The target is a STAS domain-containing protein from Edaphobacter.

Target sequence: MSFRIERLVSEENAIVFIVCGRLDSECLNTLKELIEAEDAKIVLDLSEVTLAGREAATSLAGGDFKGIELRNCPAFLRGWIDTEQERITP

Starting nanobody, numbered sequentially along its chain: EVQLQASGGGLVQPGGSLRLSCAASGILSRFNSNSWYRQAPGKQREVVATITNDDSTIYQDSVEGRFTISRDMAKNTVYLQMNSLKPEDTAVYFCNAERIFRSGVQYWGQGTQVTVSS

Backbone model:
């Protein structure tokens, strides 16, 4: 598999998903399902991501991930997420 | 420690072309991504194009179809081929390399001025 997702419960009782490997469309779809199944604050930890493209930025900027904290987000990906958010929220 | 040296800017007429180069002092395959940013007078720096380790590319909508980011691994150089240039492309262009596995380290080149004017 191109990715692995680990689930932790933080001291603040937030659910932390640690994403390892490629943040591709399969990974993003899996995250959406995992997030939907949780009834708590969600944090995505991207410290172990090795590769991400335009589709990751587009998805992370979208409503499915709205209100989700992105921790350790690569700078280039943050830049593209910001660009996409400007486009969809004029 | 990696150093990036950007070059290839200049004055060009609308419709013209320029090729920006960003020479790295280290091996390019050790970065997760390479990007070109630009900053126009009075505006914030914005990402224009990114190339990732798998050679996937990302372009800002305003430049897609006109700009091409590429890498020459033998020369450890990142390029931005800019065609069909418009006055709106006038900016200082910066190259960037990022490694995300450890501390999330970025390296920046000095800017190179691109001016598109008749």
């Amino acid at each position: 598999m191109s990715f692995r997702i680990e689930r932790l419960v933080s001291e603040e009782n937030a659910i932390v998903f640690i994403v390892c490997g490629r943040l591709d469309s399969e990974c993003l779809n899996t995250l959406k399902e995992l997030i939907e199944a949780e009834d708590a604050k969600i944090v995505l930890d991207l410290s172990e991501v090795t590769l991400a493209g335009r589709e990751a930025a587009t998805s992370l900027a979208g409503g499915d991930f709205k209100g989700i904290e992105l921790r350790n987000c690569p700078a280039f990906l943050r830049g593209w997420i910001d660009t996409e958010q400007e486009r969809i929220t004029p | 420690e990696v150093q990036l040296q950007a070059s290839g800017g200049g004055l060009v007429q609308p419709g013209g072309s320029l090729r920006l180069s960003c020479a790295a002092s280290g091996i390019l395959s050790r970065f997760n991504s390479n990007s070109w940013y630009r900053q126009a007078p009075g505006k914030q720096r914005e990402v224009v194009a990114t190339i990732t380790n798998d050679d996937s590319t990302i372009y800002q909508d305003s430049v897609e179809g006109r700009f091409t980011i590429s890498r020459d691994m033998a020369k450890n150089t990142v390029y931005l081929q800019m065609n069909s240039l418009k006055p709106e492309d006038t900016a200082v262009y910066f190259c960037n390399a990022e490694r995300i596995f450890r501390s999330g380290v970025q390296y920046w080149g000095q800017g190179t001025q691109v001016t598109v004017s008749s």

All structures and binding outcomes here are computed predictions, not laboratory measurements.

Is Ser33Arg + Thr52Ile + Ile100Leu affinity-enhancing, affinity-reducing or neutral? The binder's Ser33 and Thr52 rest against target Phe76, and its Ile100 against target Thr50 and Pro74. The combination is predicted to reduce affinity, so the starting design remains the current lead. The variant cannot be placed reliably on the target. Larger side chains may crowd Phe76, but no single edit can be blamed.

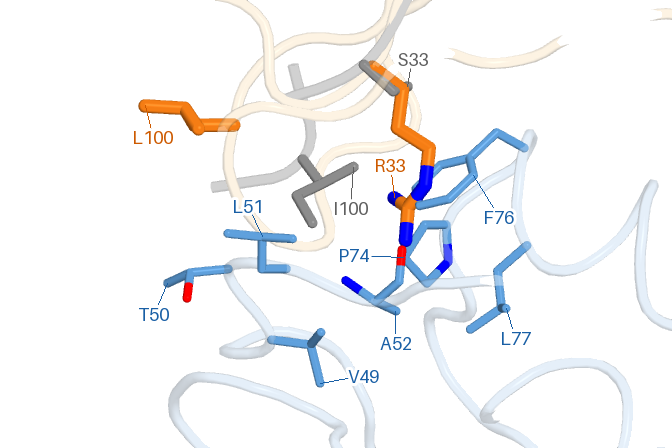
Ile100Leu and Ser33Arg are overlaid on the earlier pose near target Thr50, Pro74 and Phe76, with old side chains gray, new ones orange and target residues blue. Only one of the repeated predictions is pictured each time, with dashes for its possible hydrogen bonds; the text counts only contacts that most of the models share.

Can you order Asn53Trp + Tyr59Phe + Glu98Trp without worrying about losing binding? Binder Asn53 grazes target Leu51, and binder Tyr59 grazes target Arg54 and Trp80. In CDR3, Glu98 lies against target Pro74 and Ala75 and hydrogen-bonds to the backbone of Ala75 and Phe76. No, predicted binding drops. No convincing complex emerges, perhaps because tryptophan cannot accept hydrogen bonds as glutamate does.

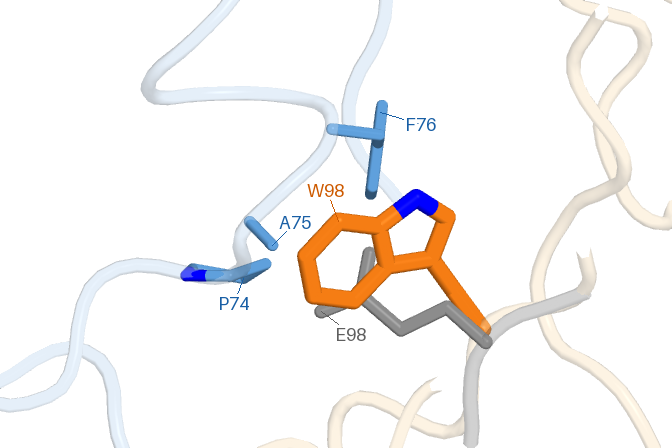
Glu98Trp is overlaid on the earlier pose beside target Pro74, Ala75 and Phe76.

Is Glu98Val alone a good or bad idea, given the glutamate's bonds to target Ala75 and Phe76? A bad one: modelled binding drops, and the binder's placement becomes uncertain. Those target residues begin a helix, where backbone NH groups typically lack partners. A carboxylate probably caps that helix end, which valine's hydrocarbon side chain cannot do.

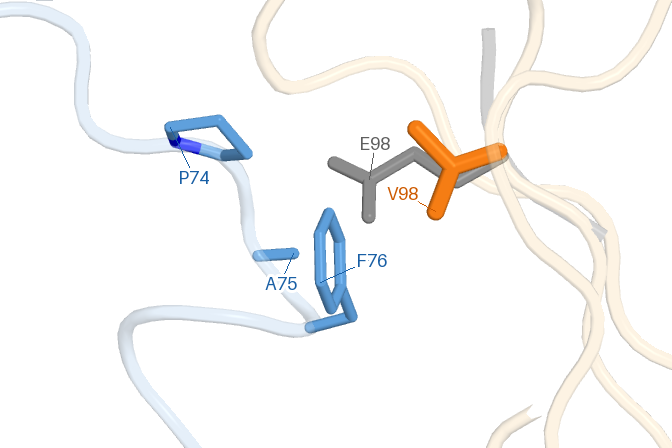
Glu98Val is superimposed on the earlier pose next to target Pro74, Ala75 and Phe76.

What happens to binding with Leu28Ile + Tyr59Met + Phe101Tyr? Leu28 in CDR1 has no consistent partner, Tyr59 in CDR2 skims target Arg54 and Trp80, and Phe101 in CDR3 leans on target Thr50. Predicted binding improves, and this variant becomes the current lead. Met59 hydrogen-bonds through its backbone to target Arg54, Tyr101 brushes target Ser47, Glu48 and Thr50, and binder Asp61 loses its salt bridge to target Arg87. The new bond may help, though the edits' contributions cannot be separated.

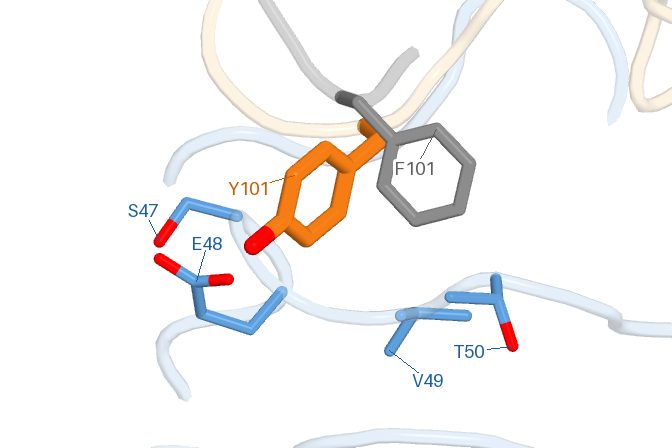
Phe101Tyr is shown with target Ser47, Glu48, Val49 and Thr50.

Would the reversal Met59Tyr tighten or loosen the grip, with the methionine's backbone now bonded to target Arg54? It is expected to tighten it, so the current lead keeps only Leu28Ile + Phe101Tyr. Tyr59 just reaches target Trp80, while binder Tyr101 gains packing and a hydrogen bond with target Glu48. Binder Asn32 loses its bond to target Thr50, and binder Asp61 its salt bridge to target Arg54. These mixed changes leave the gain unexplained, but methionine apparently did not drive the previous one.

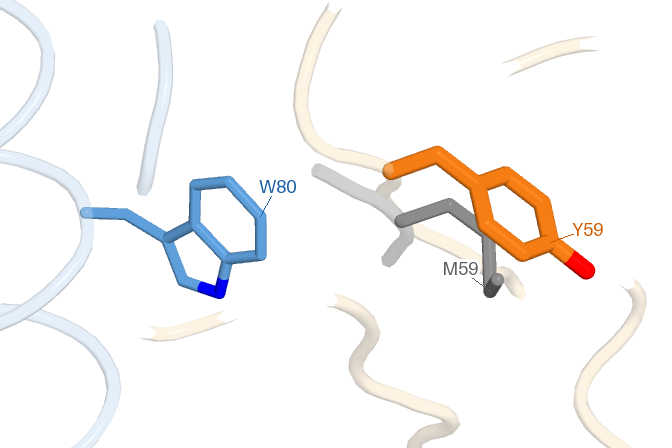
Met59Tyr appears beside target Trp80.

How would you categorise Glu98Trp + Tyr101Ser: enhancing, reducing or neutral? Binder Glu98 holds the target backbone at Ala75 and Phe76, while Tyr101 engages target Glu48 and Thr50. The prediction is strongly affinity-reducing, with no dependable bound arrangement. Losing the helix cap is a likely cause, and removing the aromatic ring may add to it.

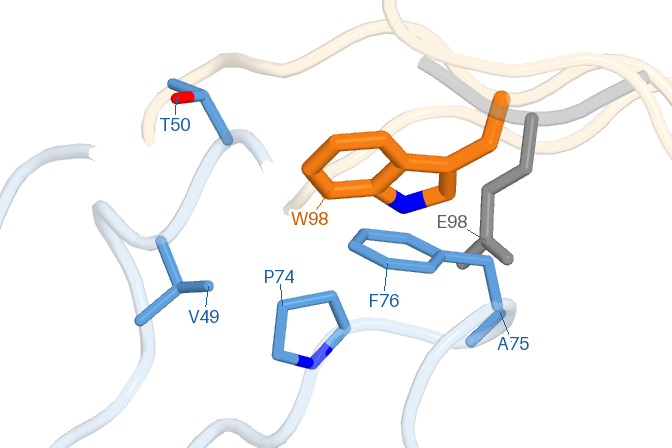
Glu98Trp is shown with target residues including Pro74, Ala75 and Phe76.

Is Glu98Val + Ile100Ser + Gln106Ile safe to order? Besides the capping glutamate, this replaces two CDR3 residues: Ile100, which touches target Val49, Thr50, Leu51 and Pro74, and Gln106, which touches target Ala75. No, computed binding falls sharply, and the complex is too uncertain to interpret. Glu98Val is already unfavorable alone, and the part played by each companion edit is unresolved.

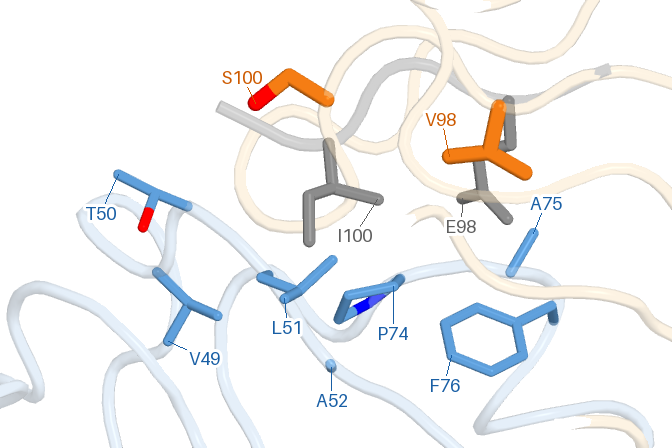
Ile100Ser and Glu98Val are overlaid on the earlier pose near target Val49 to Ala52 and Pro74 to Phe76.

Good idea or bad idea: Asn32Gln, lengthening a CDR1 side chain that now hydrogen-bonds to the backbone of target Ala52? Bad idea, as predicted binding drops. Gln32 lies against target Pro74 and Phe76 instead, and binder Ile100 loses contact with Pro74. The extra methylene probably carries the amide past its backbone partner.

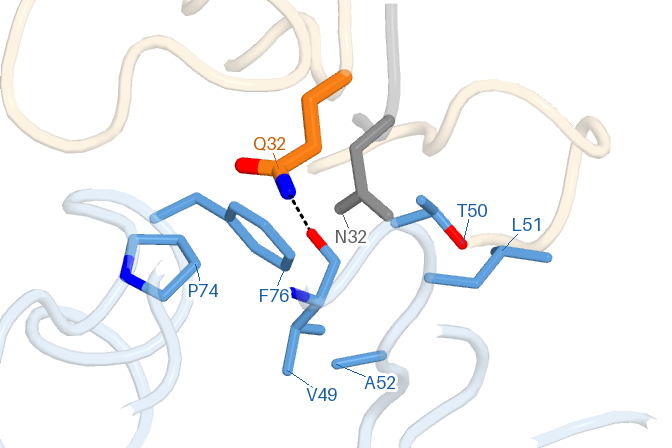
Asn32Gln is shown near target Ala52, Pro74 and Phe76.

What does Ser33Tyr + Thr50Trp + Thr57Gln do to binding? The binder's Ser33 and Thr50 both meet target Phe76, and that threonine also touches and hydrogen-bonds to target Trp80. Binder Thr57 bonds through its backbone to target Arg54. Modelled binding gets much weaker, and no trustworthy pose remains. Two added rings plausibly take up room that the target's own aromatic residues need, though neither edit is tested alone.

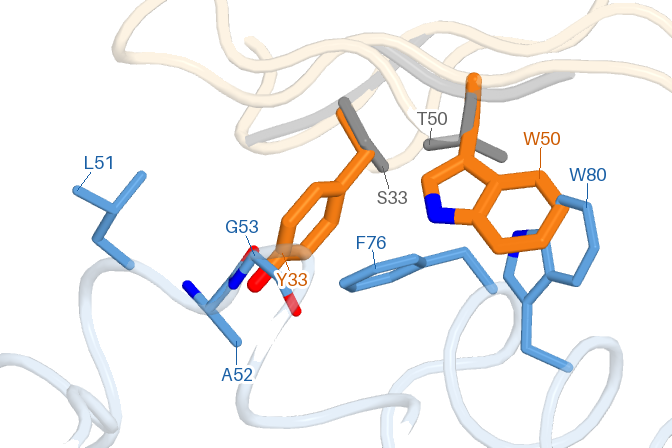
Binder Thr50Trp and Ser33Tyr are superimposed on the earlier pose near target Phe76 and Trp80.

Does Asn34Leu + Thr57Tyr tighten or loosen the hold? Asn34 in CDR1 makes no lasting target contact, and Thr57 in CDR2 has its backbone bond to target Arg54. The predicted hold tightens, and both edits join the current lead. Leu34 has no steady partner either, and Tyr57 only grazes Arg54. However, binder Asn53 now meets target Leu51 and hydrogen-bonds to the target backbone at Thr50 and Ala52, suggesting an indirect benefit from a better seated CDR2.

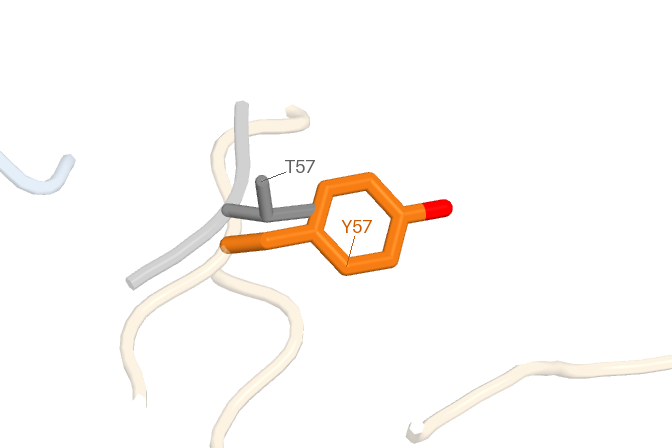
Thr57Tyr is shown with no target residue near enough to draw.

Would you class Asp54Arg + Glu98Ala as enhancing, reducing or neutral? Asp54 in CDR2 forms a salt bridge with target Arg22 and touches target Ala52, while binder Glu98 caps the helix at target Ala75 and Phe76. It is computed to be strongly affinity-reducing, without a credible docking position. Alanine cannot supply the cap, and the new arginine may repel Arg22.

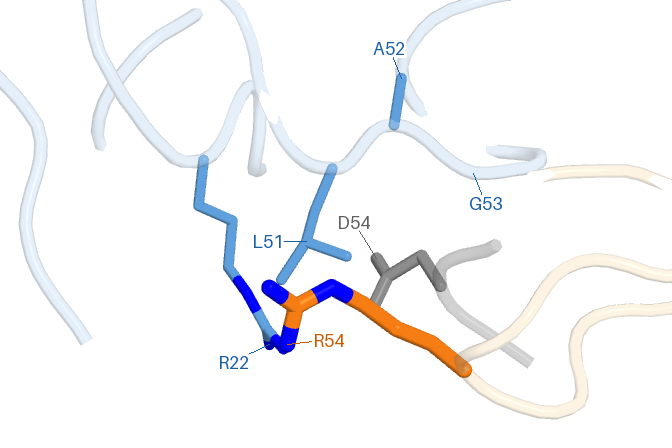
Asp54Arg is overlaid on the earlier pose beside target Arg22, Leu51, Ala52 and Gly53.

Could you order Ser33Asn + Asn53Glu + Asp54Leu and expect to keep binding? Binder Ser33 touches target Phe76, Asn53 bonds to the target backbone at Thr50 and Ala52, and Asp54 pairs with target Arg22. No, binding is predicted to drop. Asn33 still meets Phe76, but Glu53 and Leu54 merely rest on target Leu51. Binder Thr52 and Gln106 also let go of target Phe76 and Ala75, respectively. The packing that remains probably cannot repay the lost polar bonds.

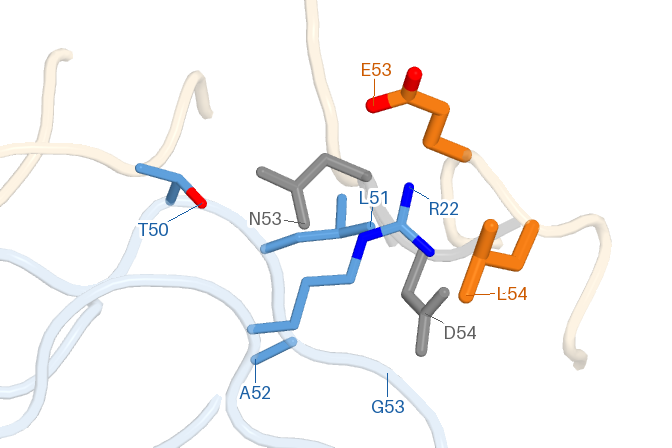
Asn53Glu and Asp54Leu appear with target Arg22 and Thr50 to Gly53.

Is Thr52Ser + Ile58Thr + Ile100Leu a good or bad move? Binder Thr52 touches target Gly53 and Phe76, Ile58 lies against target Arg54 and Trp80, and Ile100 spans target Val49 to Leu51, Pro74 and Phe76. A bad move: expected affinity falls steeply, and the binder finds no reliable position. Trimming two CDR2 side chains may strip cover from the target's aromatic rings, although the leucine could also contribute.

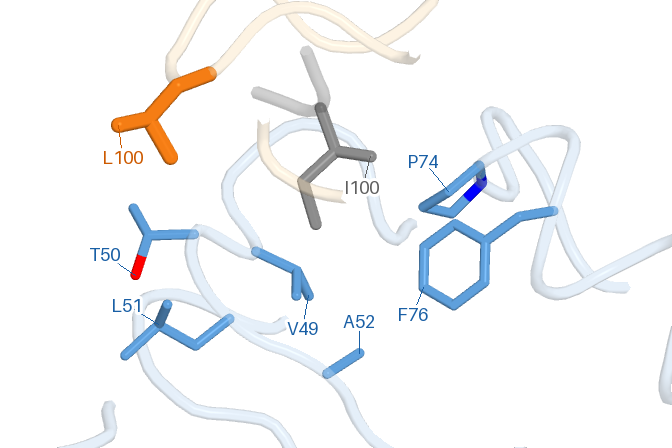
Ile100Leu is superimposed on the earlier pose near target Val49 to Ala52, Pro74 and Phe76.

What happens if we go with Phe31Leu, at a CDR1 position with no consistent target contact? Predicted binding gets weaker. Leu31 has no steady partner either, so contacts do not explain the result. The ring might support the loop's shape.

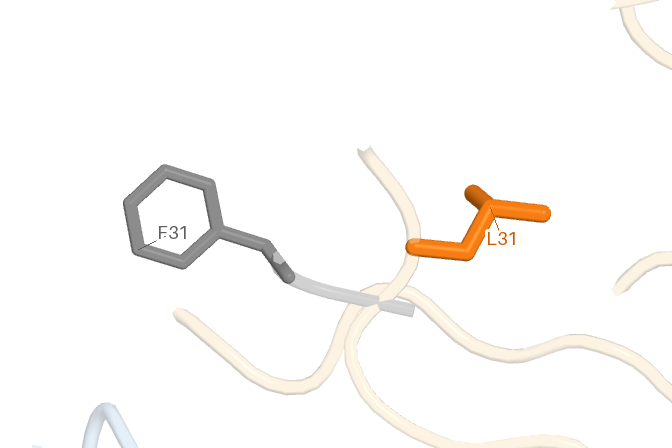
Phe31Leu is shown with the old binder laid onto the new pose and no target residue close enough to draw.

Would Ser56Glu + Tyr59Phe make the grip tighter or looser? In CDR2, Ser56 hydrogen-bonds to the backbone of target Arg54, and Tyr59 brushes target Trp80. Much looser, by prediction. Glu56 keeps that bond and touches target Gly53, as binder Ile58 now does too, while the backbone of Phe59 bonds to Arg54. Binder Thr52 loses target Gly53 and Phe76, and the bond to target Thr50 passes from binder Asn53 to Asn32. CDR2 may have shifted unfavorably despite its new contacts.

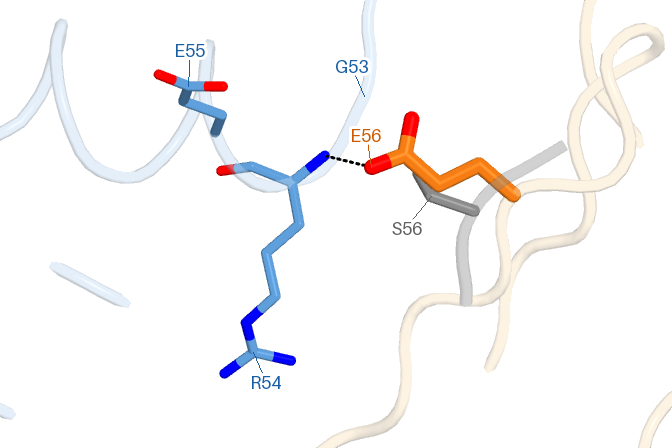
Ser56Glu is shown beside target Gly53, Arg54 and Glu55.

Is Ile58Phe enhancing, reducing or neutral, given that the isoleucine sits against target Arg54 and Trp80? It is predicted to be strongly affinity-reducing. Phe58 keeps both partners and adds target Gly53, Ala57 and Phe76. Yet binder Thr52 loses Gly53, and binder Asn53 loses target Leu51 and again cedes its bond with target Thr50 to Asn32. The ring probably wedges neighboring CDR2 residues away, so touching more of the target need not mean fitting better.

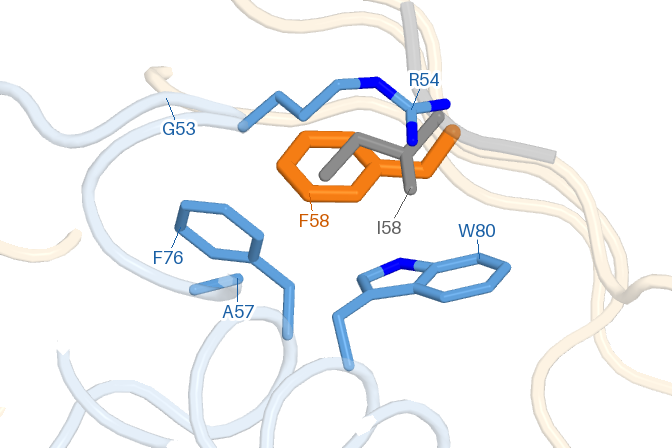
Ile58Phe is shown among target Gly53, Arg54, Ala57, Phe76 and Trp80.

Can you safely order Ile58Thr, putting a smaller residue at the same contact with target Arg54 and Trp80? No, modelled binding drops greatly, and the binding arrangement becomes uncertain. Threonine is branched like isoleucine but shorter and polar. Together with the phenylalanine result, this suggests that the site needs a hydrophobic side chain of moderate size.

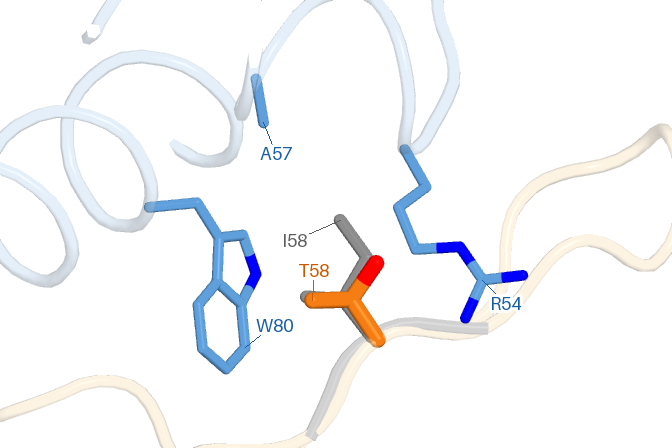
Ile58Thr is overlaid on the earlier pose beside target Arg54, Ala57 and Trp80.

Is Ile100Ser a good or bad idea, when this CDR3 isoleucine touches target Val49, Thr50, Leu51, Pro74 and Phe76? A good idea: predicted affinity rises greatly, and the variant becomes the current lead. Ser100 has no steady target contact. Binder Tyr101 leaves target Glu48 to settle against Leu51, Ala52, Pro74 and Phe76, hydrogen-bonding to the Ala52 backbone, while binder Arg102 pairs with Glu48. Binder Gln44 and Ile58 gain target Glu86 and Phe76, respectively, although Asp54 loses its salt bridge to target Arg22. The small serine probably frees a patch that tyrosine fills better. Its earlier appearance alongside Glu98Val shows how little a combined variant can say about one edit.

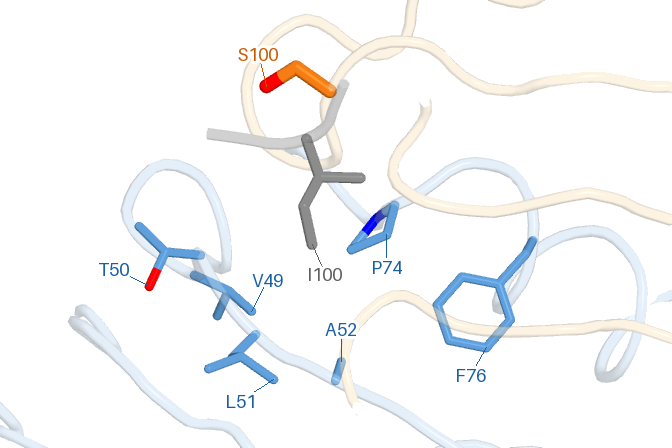
Ile100Ser is shown near target Val49 to Ala52, Pro74 and Phe76.

The best design overall carries Leu28Ile + Asn34Leu + Thr57Tyr + Ile100Ser + Phe101Tyr. Its interface is confidently modelled, and it is predicted to bind far better than the start.

Final sequence: EVQLQASGGGLVQPGGSLRLSCAASGIISRFNSLSWYRQAPGKQREVVATITNDDSYIYQDSVEGRFTISRDMAKNTVYLQMNSLKPEDTAVYFCNAERSYRSGVQYWGQGTQVTVSS

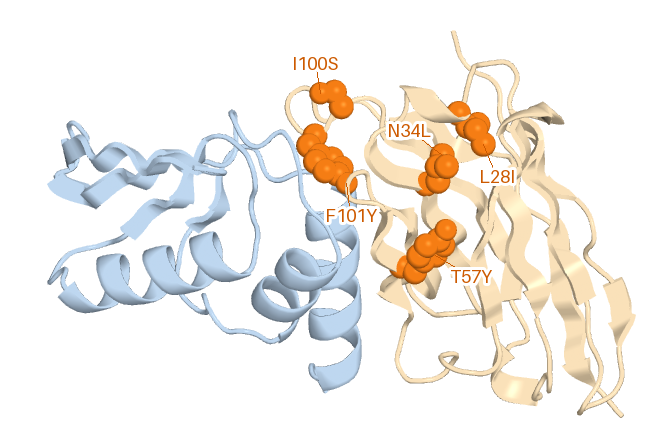
The whole final complex shows the target in pale blue and the binder in pale orange, with side chains that differ from the start as orange spheres.

Against this target, the predictions favor a binder that surrounds the target's Phe76 and Trp80 and satisfies the exposed backbone nearby. The clearest needs are a carboxylate at binder position 98, capping the helix at target Ala75 and Phe76, and a medium-sized hydrophobic residue such as isoleucine at 58. The binder's compact Ser33, Thr50 and Thr52 accommodate the target's rings, while framework Val47 and Gln60 flank Trp80. Short polar side chains, binder Asn53 and Ser56, bond to the target backbone between Thr50 and Arg54. In CDR3, the favored arrangement is a small residue at 100, tyrosine at 101 beside target Leu51 and Pro74, and arginine at 102 facing target Glu48.

The predictions argue against replacing binder Glu98, making position 58 aromatic or polar, lengthening Asn32, or trading Phe31 for leucine. With less certainty, because the evidence comes from combined edits, they also discourage bulk at binder positions 33, 50 and 52 and the loss of Asn53's hydrogen bonds.